# Editing a helical minibinder against IFT122

An aspartate on a strand of intraflagellar transport protein 122 homolog (IFT122) gave this site its character, placing a negative charge among hydrophobic and aromatic side chains. The binder set against it was a 65-residue miniprotein.

Target sequence: MRAVLTWRDKAEQCIYDLAFKPDGTQLILAAGNRLLVYDTSDGTLLQPLKGHKDTVYCVAYAKDGKRFASGSADKSVIIWTSKLEGILKYTHNDSIQCVSYNPVTHQLASCSSNDFGLWPPEQKSVSKHKSSSKITCCR

Starting binder: AQGRITPEQLIEQHERAPEAVEKIYEEAIKQTPNPRRKRRLRRKYRRWMRMMPMSFMSSLRRLLA

Predicted starting complex, target first:
Amino acid sequence: MRAVLTWRDKAEQCIYDLAFKPDGTQLILAAGNRLLVYDTSDGTLLQPLKGHKDTVYCVAYAKDGKRFASGSADKSVIIWTSKLEGILKYTHNDSIQCVSYNPVTHQLASCSSNDFGLWPPEQKSVSKHKSSSKITCCR
Amino acid sequence: AQGRITPEQLIEQHERAPEAVEKIYEEAIKQTPNPRRKRRLRRKYRRWMRMMPMSFMSSLRRLLA
């Protein structure tokens, strides 16, 4: 497999995070303002995921394999299905630093430097909470 | 049954996956800024490598059941 990662988008080429699908069959890279999804069996790029308008800083896969989430400098969190469809977008007050799923309940937490969101397991809504402390990483 | 992966295909995927993922990871880490981000990527990659034998065995058991 030649040139599995290429600098096709010269504007934003930094990789900030990665996540594996829980069954180990897919790898997702947070690359520039895209998510790049690869098949782990042969390293083939399955597809780039568009939707963020600025750098993607974080990505996390729920342990049940049904959903993953991405967070971006565009202040948004996108929830994706395992079929690679974006189903929900929520905007925080500042750039998203981190997204994390609870490994037992599959609840998503998302945060910026000055607020955080707690998502119920169905991920159809979010409870937003302000923080006076700098938030550096959700679990 | 058509469309089902065979045991031989599963074994081949298991044997090829570490090389494929290593190539992606090595290129990604070069393009990862600061050391804190690199450490996070490395931790996630190493976890996947550790979990891979268990995932393979689980898939094989399901296929042969």
């Amino acid at each position: 497999m030649r040139a599995v990662l290429t600098w096709r988008d010269k504007a934003e080429q930094c990789i900030y995070d990665l996540a594996f699908k829980p069954d180990g069959t897919q790898l997702i890279l947070a690359a520039g303002n895209r998510l790049l999804v690869y098949d782990t069996s042969d390293g083939t790029l399955l597809q780039p995921l568009k939707g963020h308008k600025d750098t993607v800083y974080c990505v996390a896969y729920a342990k049940d394999g049904k959903r993953f989430a991405s967070g971006s400098a565009d202040k948004s969190v996108i929830i994706w299905t395992s079929k690679l469809e974006g189903i929900l977008k929520y905007t925080h007050n500042d750039s998203i630093q981190c997204v994390s799923y609870n490994p037992v309940t599959h609840q998503l937490a998302s945060c910026s430097s000055n607020d955080f969101g707690l998502w119920p397991p169905e991920q159809k809504s979010v409870s937003k909470h302000k923080s006076s402390s700098k938030i550096t990483c959700c679990r | 049954a058509q469309g089902r992966i065979t045991p031989e295909q599963l074994i081949e995927q298991h044997e090829r996956a570490p090389e494929a993922v290593e190539k992606i990871y090595e290129e990604a880490i070069k393009q990862t800024p600061n050391p804190r981000r690199k450490r996070r990527l490395r931790r996630k990659y190493r976890r996947w490598m550790r979990m891979m034998p268990m995932s393979f065995m689980s898939s094989l058991r399901r296929l042969l059941a």

All structures and binding effects here were computed, so they are plausible guesses and not measurements.

In the starting model, the binder's first helix lay against target residues including Phe20, Leu27, Leu29 and Tyr38, and the connecting loop passed target Ile15 and Tyr16. From the second helix, binder Arg40 and Lys44 formed salt bridges with the aspartate, Asp17. Each variant was made from the running best and compared with it.

## 1. A17H+E27A

This pair was expected to give a much weaker binder. In the first helix, binder Ala17 had grazed target Thr40 and Ser41, while Glu27 had rested against target Leu5. The variant could not be placed reliably, so neither edit could be singled out.

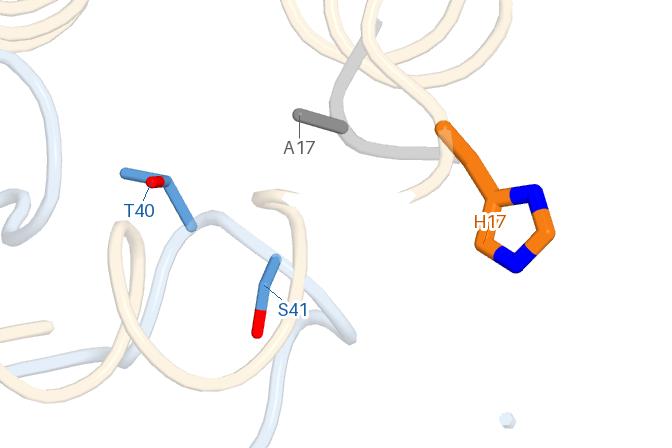
A17H beside target Thr40 and Ser41, overlaid on the earlier pose, with the old side chain gray, the new one orange and target residues blue. Each close-up shows one of several predicted models, with close polar atoms joined by dashes; the description keeps to bonds found in a majority of the models.

## 2. I24L

With I24L, the design was expected to be a much weaker binder. Binder Ile24, in the first helix, had sat among target Val4, Leu27, Tyr38 and Gly43. Leucine has the same size with different branching, but no dependable binding mode emerged, leaving no new contacts to explain so large a drop.

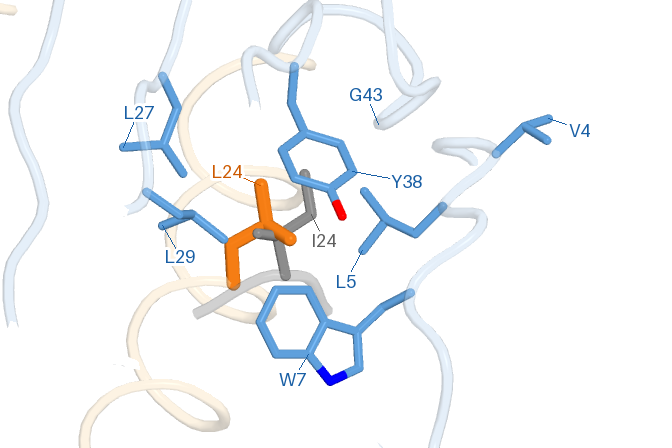
I24L among target residues including Val4, Leu27, Leu29, Tyr38 and Gly43.

## 3. A1S+T32S

A1S+T32S was expected to be a stronger binder and became the running best. Binder position 1 had no lasting target contact before or after. In the connecting loop, Ser32 kept threonine's hydrogen bond to the backbone of target Ile15.

Elsewhere, binder Arg40 settled against target Asp17, and binder Lys44 gained a hydrogen bond to the backbone of target Val59. Dropping a methyl group while keeping the hydroxyl may have eased the fit, though the edits were not tested apart.

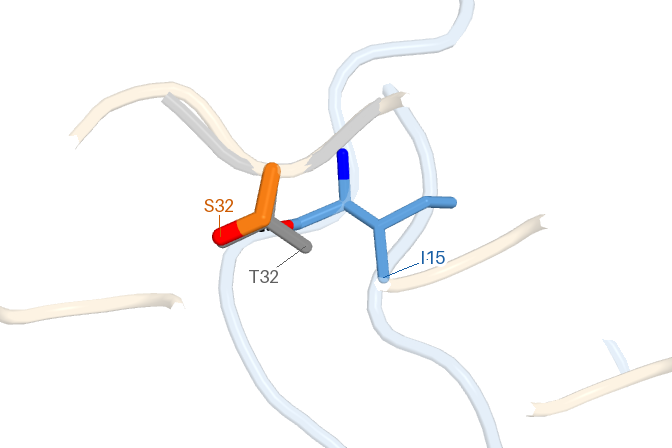
T32S next to target Ile15.

## 4. L41F

A weaker binder was expected from L41F. Binder Leu41, in the second helix, had lain against target Asp17 and Leu18, and phenylalanine also reached target Ile15 and Tyr16.

Despite some gains elsewhere, binder Ala28 lost target Leu29, and binder Ser32 and Arg37 lost their hydrogen bonds to the backbones of target Ile15 and Tyr57, respectively. The larger ring probably made room for itself at its neighbours' expense.

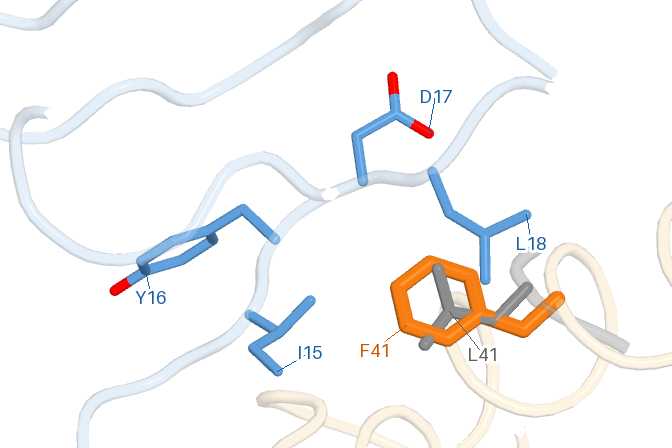
L41F with target Ile15, Tyr16, Asp17 and Leu18.

## 5. A28V

The A28V variant was expected to be a weaker binder. Valine at this first-helix position met the same target residues as alanine, Ile15 and Leu29. However, binder Ser32 and Lys44 lost their hydrogen bonds to target Ile15 and Val59, respectively, and binder Arg40 sat less closely against target Asp17. Alanine may already have been the size that this spot accommodated.

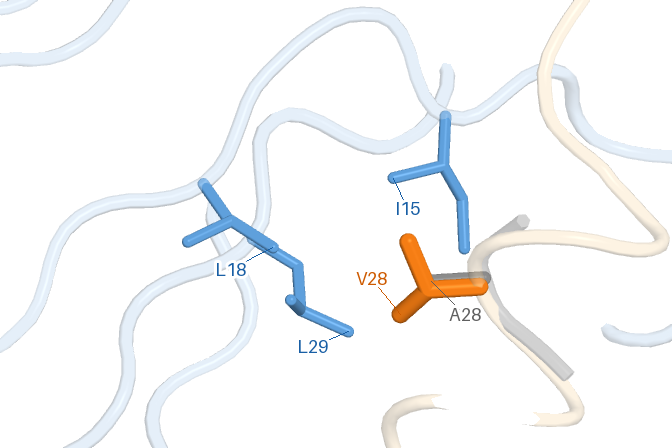
A28V facing target Ile15, Leu18 and Leu29.

## 6. V21Q+K44V

Together, these edits were expected to make a much weaker binder. Binder Val21, in the first helix, had covered target Phe20 and Thr40. Binder Lys44 had paired with target Asp17 and donated hydrogen bonds to the backbones of target Leu18 and Val59.

Valine can do neither of those jobs, and glutamine puts a polar amide where a nonpolar group met an aromatic ring. Either could have hurt, and there was no trustworthy complex to inspect.

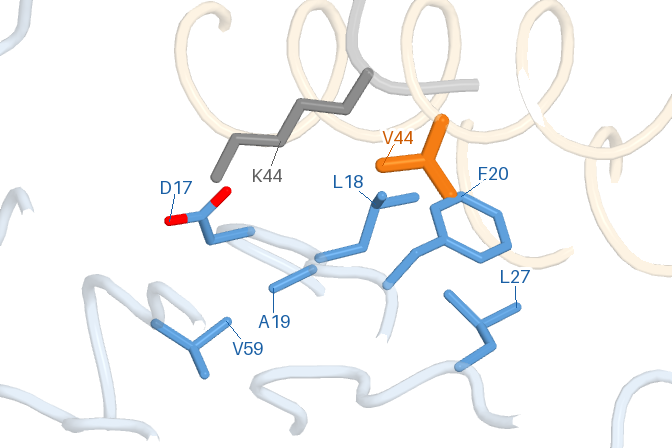
K44V overlaid on the earlier pose, near target Asp17, Leu18, Phe20 and Val59.

## 7. R40S+K44H

R40S+K44H was expected to be a far weaker binder. It replaced both of the binder's salt-bridge partners for target Asp17, and its position on the target became uncertain. Serine is short and neutral, while histidine is mostly uncharged at neutral pH and lacks lysine's reach. Lost charge pairing and backbone hydrogen bonds were plausible causes, with each edit's share unknown.

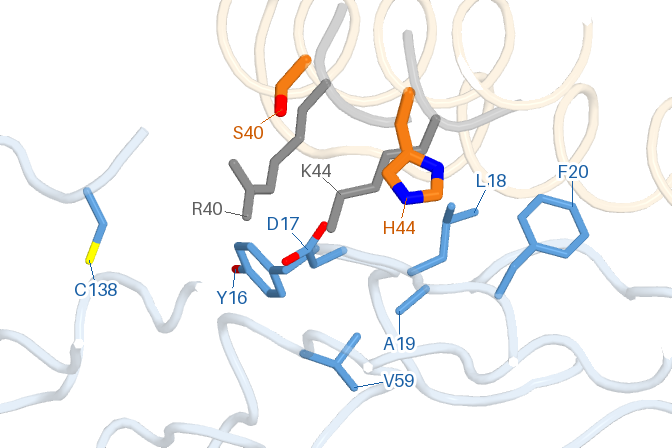
R40S and K44H near target Tyr16, Asp17, Leu18 and Val59.

## 8. Q31Y+W48P

The expectation for Q31Y+W48P was a much weaker binder. Near the end of the first helix, binder Tyr31 kept glutamine's main-chain hydrogen bond with target Ile15 and touched target Arg8. Binder Trp48 had leaned on target Phe20 and hydrogen-bonded to the backbone of target Gly24, whereas Pro48 held no lasting contact.

The binder also shifted on the target. Proline removes the indole and tends to disrupt helices, making it a reasonable suspect, but its effect was not isolated.

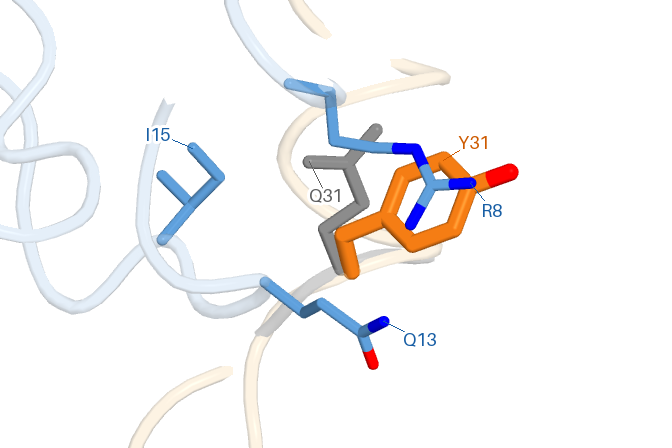
Q31Y with target Arg8, Gln13 and Ile15.

## 9. S55Q

S55Q was expected to yield a stronger binder, and it joined A1S+T32S in the running best. Binder Ser55, in the second helix, had only brushed target Asp23. Glutamine lay against that residue and hydrogen-bonded to the backbone of target Pro22. Its extra length apparently carried a polar group across a gap that serine could not span.

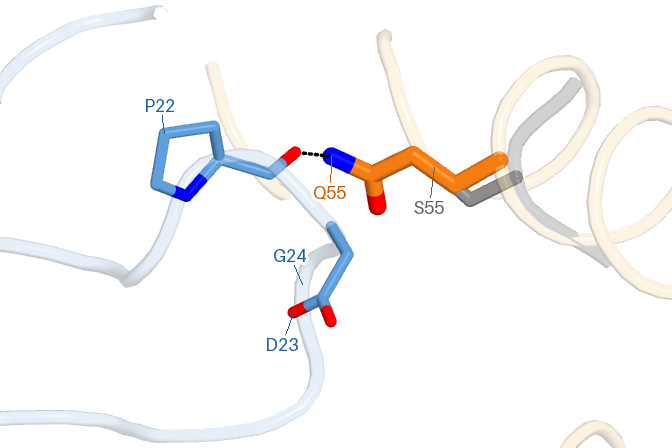
S55Q beside target Pro22, Asp23 and Gly24.

## 10. A17S+K30R

This combination was expected to be a weaker binder. Binder Ser17 pressed more closely on target Ser41 than alanine had, while binder position 30 stayed out of the interface. Meanwhile, binder Gln13 lost target Ser41, binder Ile24 lost target Leu29, and binder Gln55 lost its hydrogen bond to target Pro22. Those losses may have outweighed the local gain.

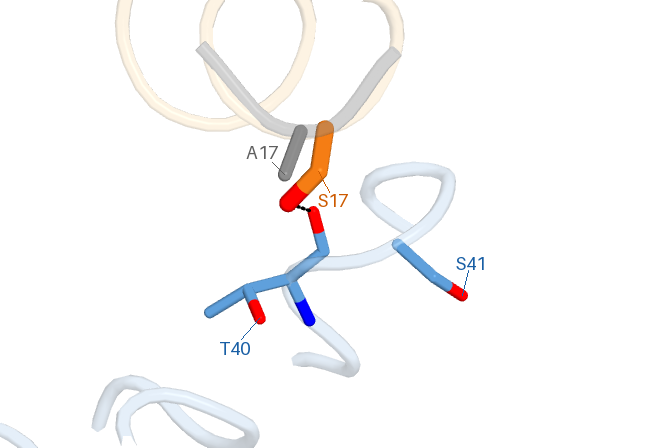
A17S near target Thr40 and Ser41.

## 11. L41F

Tried with binder Gln55 in place, L41F was expected to produce a weaker binder. The ring again added target Ile15 and Tyr16 to leucine's contacts. Binder Arg37 gained a salt bridge with target Asp17 but no longer lay against target Tyr16.

As in variant 4, binder Ala28 lost target Leu29 and binder Ser32 lost its hydrogen bond to target Ile15. The repetition supported crowding as the cause.

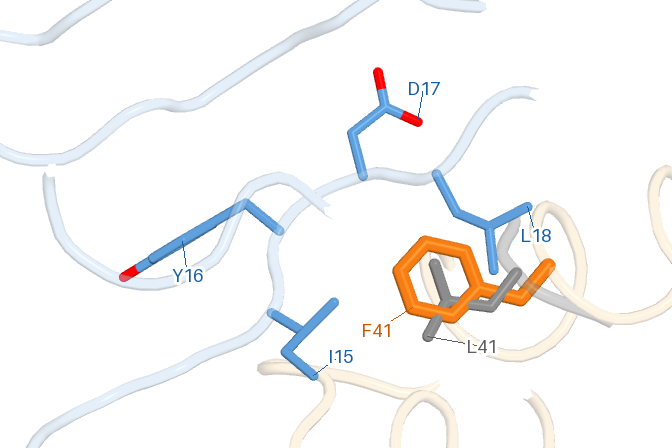
L41F along target Ile15 through Leu18.

## 12. Q31L

Q31L was expected to be an equally good binder, near enough, and was not kept. Like glutamine, binder Leu31 touched target Ile15 and shared a main-chain hydrogen bond with it. That bond needs no side-chain amide, which probably explained the tolerance.

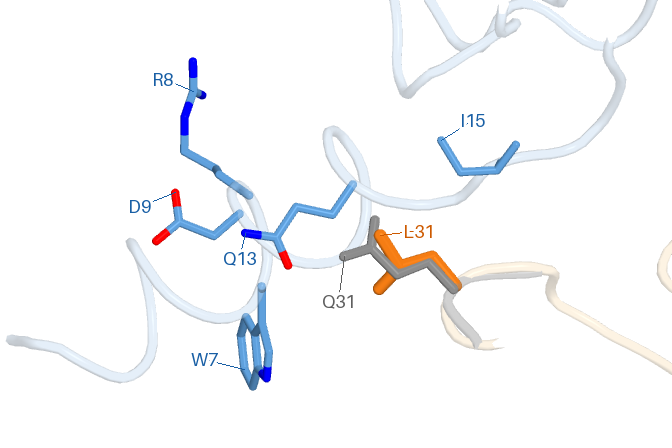
Q31L near target Trp7, Arg8, Gln13 and Ile15.

## 13. A17S

On its own, A17S was expected to make a weaker binder. Where alanine had made only light contact, binder Ser17 met target Ser41 and formed a main-chain hydrogen bond with target Thr40. Binder Arg16 also engaged target Asp23 and Gly24.

In exchange, binder Gln13 lost target Ser41, and binder Gln55 lost both target Pro22 and Asp23. Serine seemed to favor a less useful arrangement and could have accounted for variant 10 without K30R.

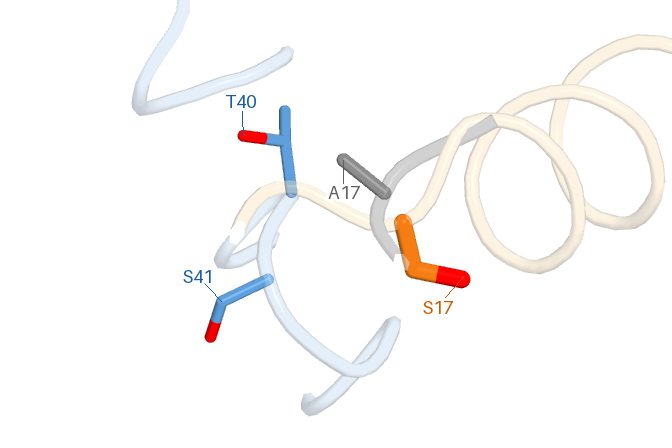
A17S alongside target Thr40 and Ser41.

## 14. A28G+R40H

A weaker binder was expected with A28G+R40H. Without alanine's methyl group, binder Gly28 lost target Leu29 and scarcely reached target Ile15. Binder His40 replaced arginine's salt bridge to target Asp17 with a hydrogen bond. Thinner packing, glycine's poor helix propensity and the lost charge could each have contributed.

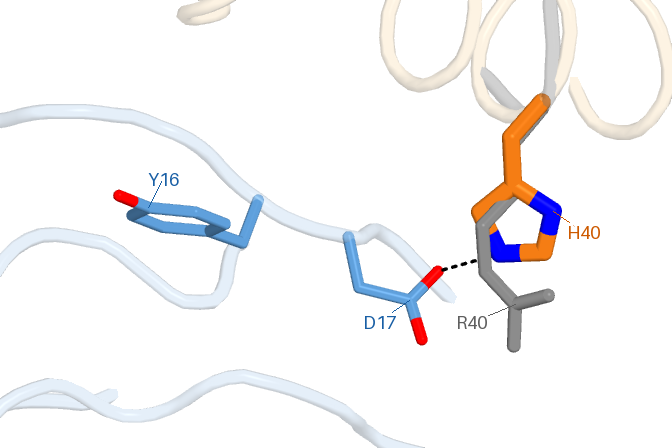
R40H beside target Tyr16 and Asp17.

## 15. I24L+Q31L

This variant was expected to be a comparable binder, so the running best stayed. Binder Leu24 kept target Leu27 and Tyr38 but gave up target Leu29 and Gly43. Binder Leu31 retained its interactions with target Ile15 and added target Trp7 and Arg8. The changes may have offset each other, or each may have mattered little.

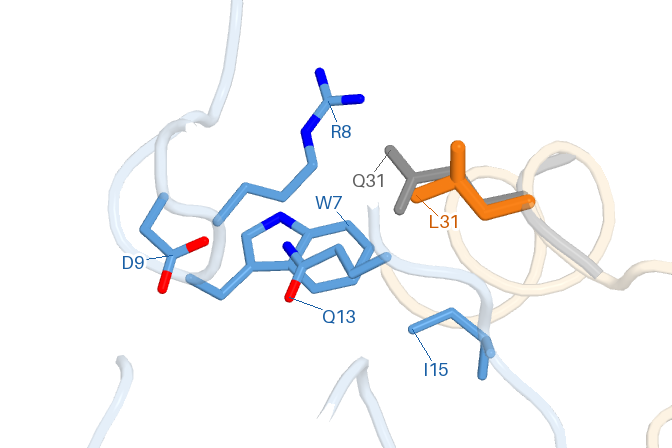
Q31L with target Trp7, Arg8, Asp9, Gln13 and Ile15.

## 16. V21S+L41I

V21S+L41I was expected to be a much weaker binder. Binder Ser21 only skimmed target Phe20 and Thr40, where valine had sat firmly. Binder Ile41 extended leucine's contacts to target Ile15 and Tyr16, while binder Trp48 lost its hydrogen bond to target Gly24.

As in variant 6, a polar residue at binder position 21 accompanied a large drop. That suggested a need for nonpolar cover over target Phe20, although both variants carried another edit.

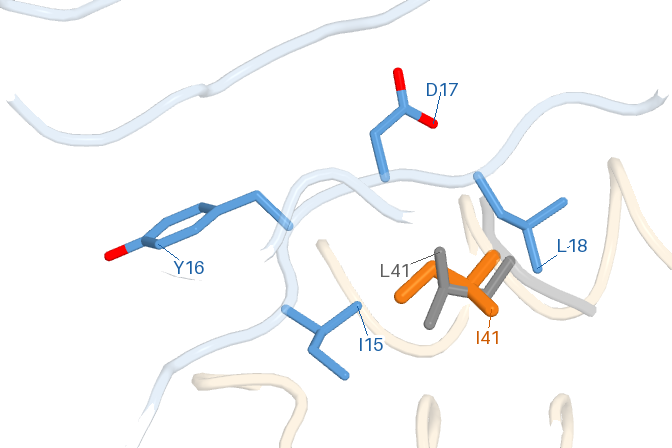
L41I with target Ile15, Tyr16, Asp17 and Leu18.

## 17. A17S+L41F

Combining these edits was expected to give a far weaker binder. Binder Ala17 had sat lightly by target Thr40 and Ser41, and binder Leu41 against target Asp17 and Leu18, but the variant had no convincing placement. Each edit had been unfavorable alone, so their penalties plausibly accumulated.

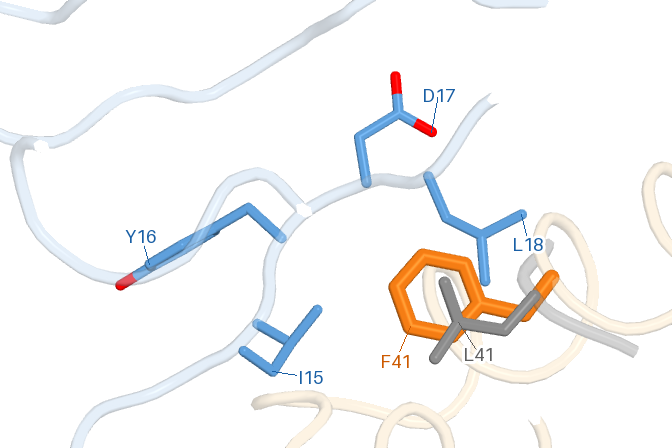
L41F near target Ile15 through Leu18.

## 18. I24L

On this running best, I24L was expected to be a binder of similar strength and was not adopted. Binder Leu24 kept target Leu27, Tyr38 and Gly43, trading target Leu29 for Val4.

This agreed with variant 15 but contrasted with variant 2, which lacked A1S+T32S+S55Q. The improved interface may have been more forgiving, though the contacts did not establish why.

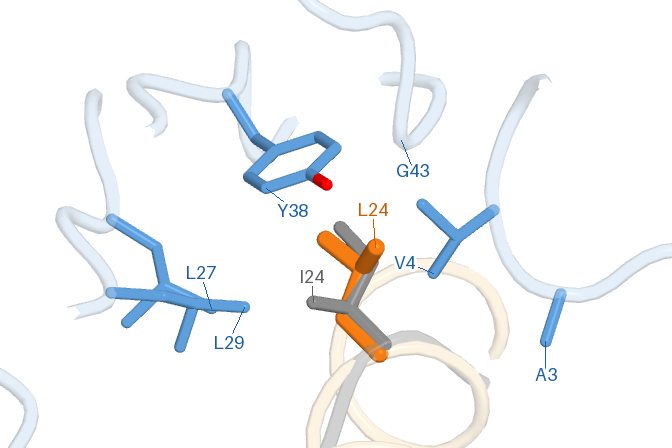
I24L among target Val4, Leu27, Leu29, Tyr38 and Gly43.

## 19. R40L

R40L was expected to be neither a stronger nor a weaker binder to any clear degree, leaving the running best unchanged. Binder Leu40 lost arginine's salt bridge and made only glancing contact with target Tyr16 and Asp17. That bridge was apparently dispensable while binder Lys44 remained, which pointed toward K44H in variant 7 and A28G in variant 14 without proving either responsible.

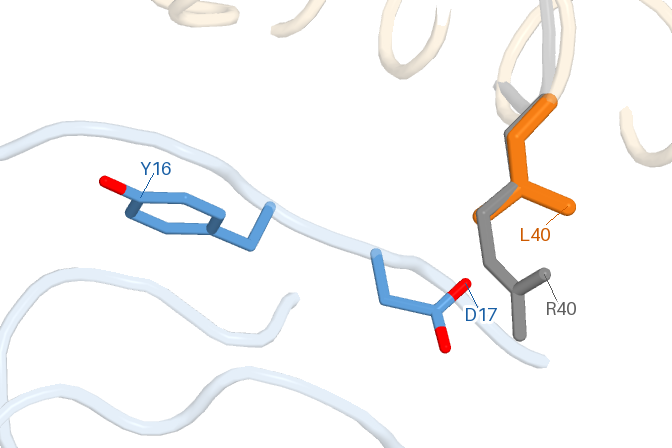
R40L next to target Tyr16 and Asp17.

## The final design and what the target wants

The overall best carried A1S+T32S+S55Q. It was expected to be a much stronger binder than the start, and its interface was modelled with confidence.

Final binder: SQGRITPEQLIEQHERAPEAVEKIYEEAIKQSPNPRRKRRLRRKYRRWMRMMPMQFMSSLRRLLA

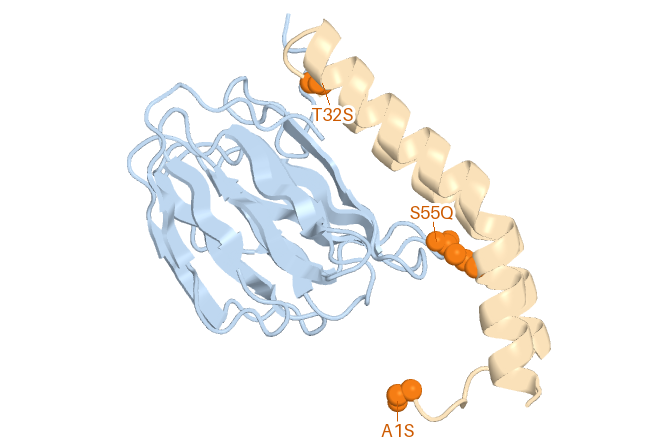
The final complex, with the target pale blue, the binder pale orange and side chains that differ from the start as orange spheres.

The predictions favored a binder that hydrogen-bonded to the target's backbone. That meant a small hydroxyl at binder position 32 for target Ile15, a glutamine at 55 for target Pro22, and a lysine at 44 for target Leu18 and Val59, where it also paired with target Asp17. Binder Arg37 and Trp48 bonded to the backbone too, though the former was never edited, and positions 32, 44 and 48 were changed only alongside other edits.

Among the binder's nonpolar positions, the predictions favored a close match in size: alanine at 17 and 28, leucine at 41 and, less certainly, valine at 21. Position 24 accepted leucine in place of isoleucine only in the improved design, and positions 31 and 40 also tolerated leucine.

They disfavored extra bulk at binder positions 28 and 41, serine at 17, and variants that made position 21 polar, removed Lys44 or put proline at 48. A new contact at the edited residue tended not to help when existing hydrogen bonds to the target's backbone were lost in return.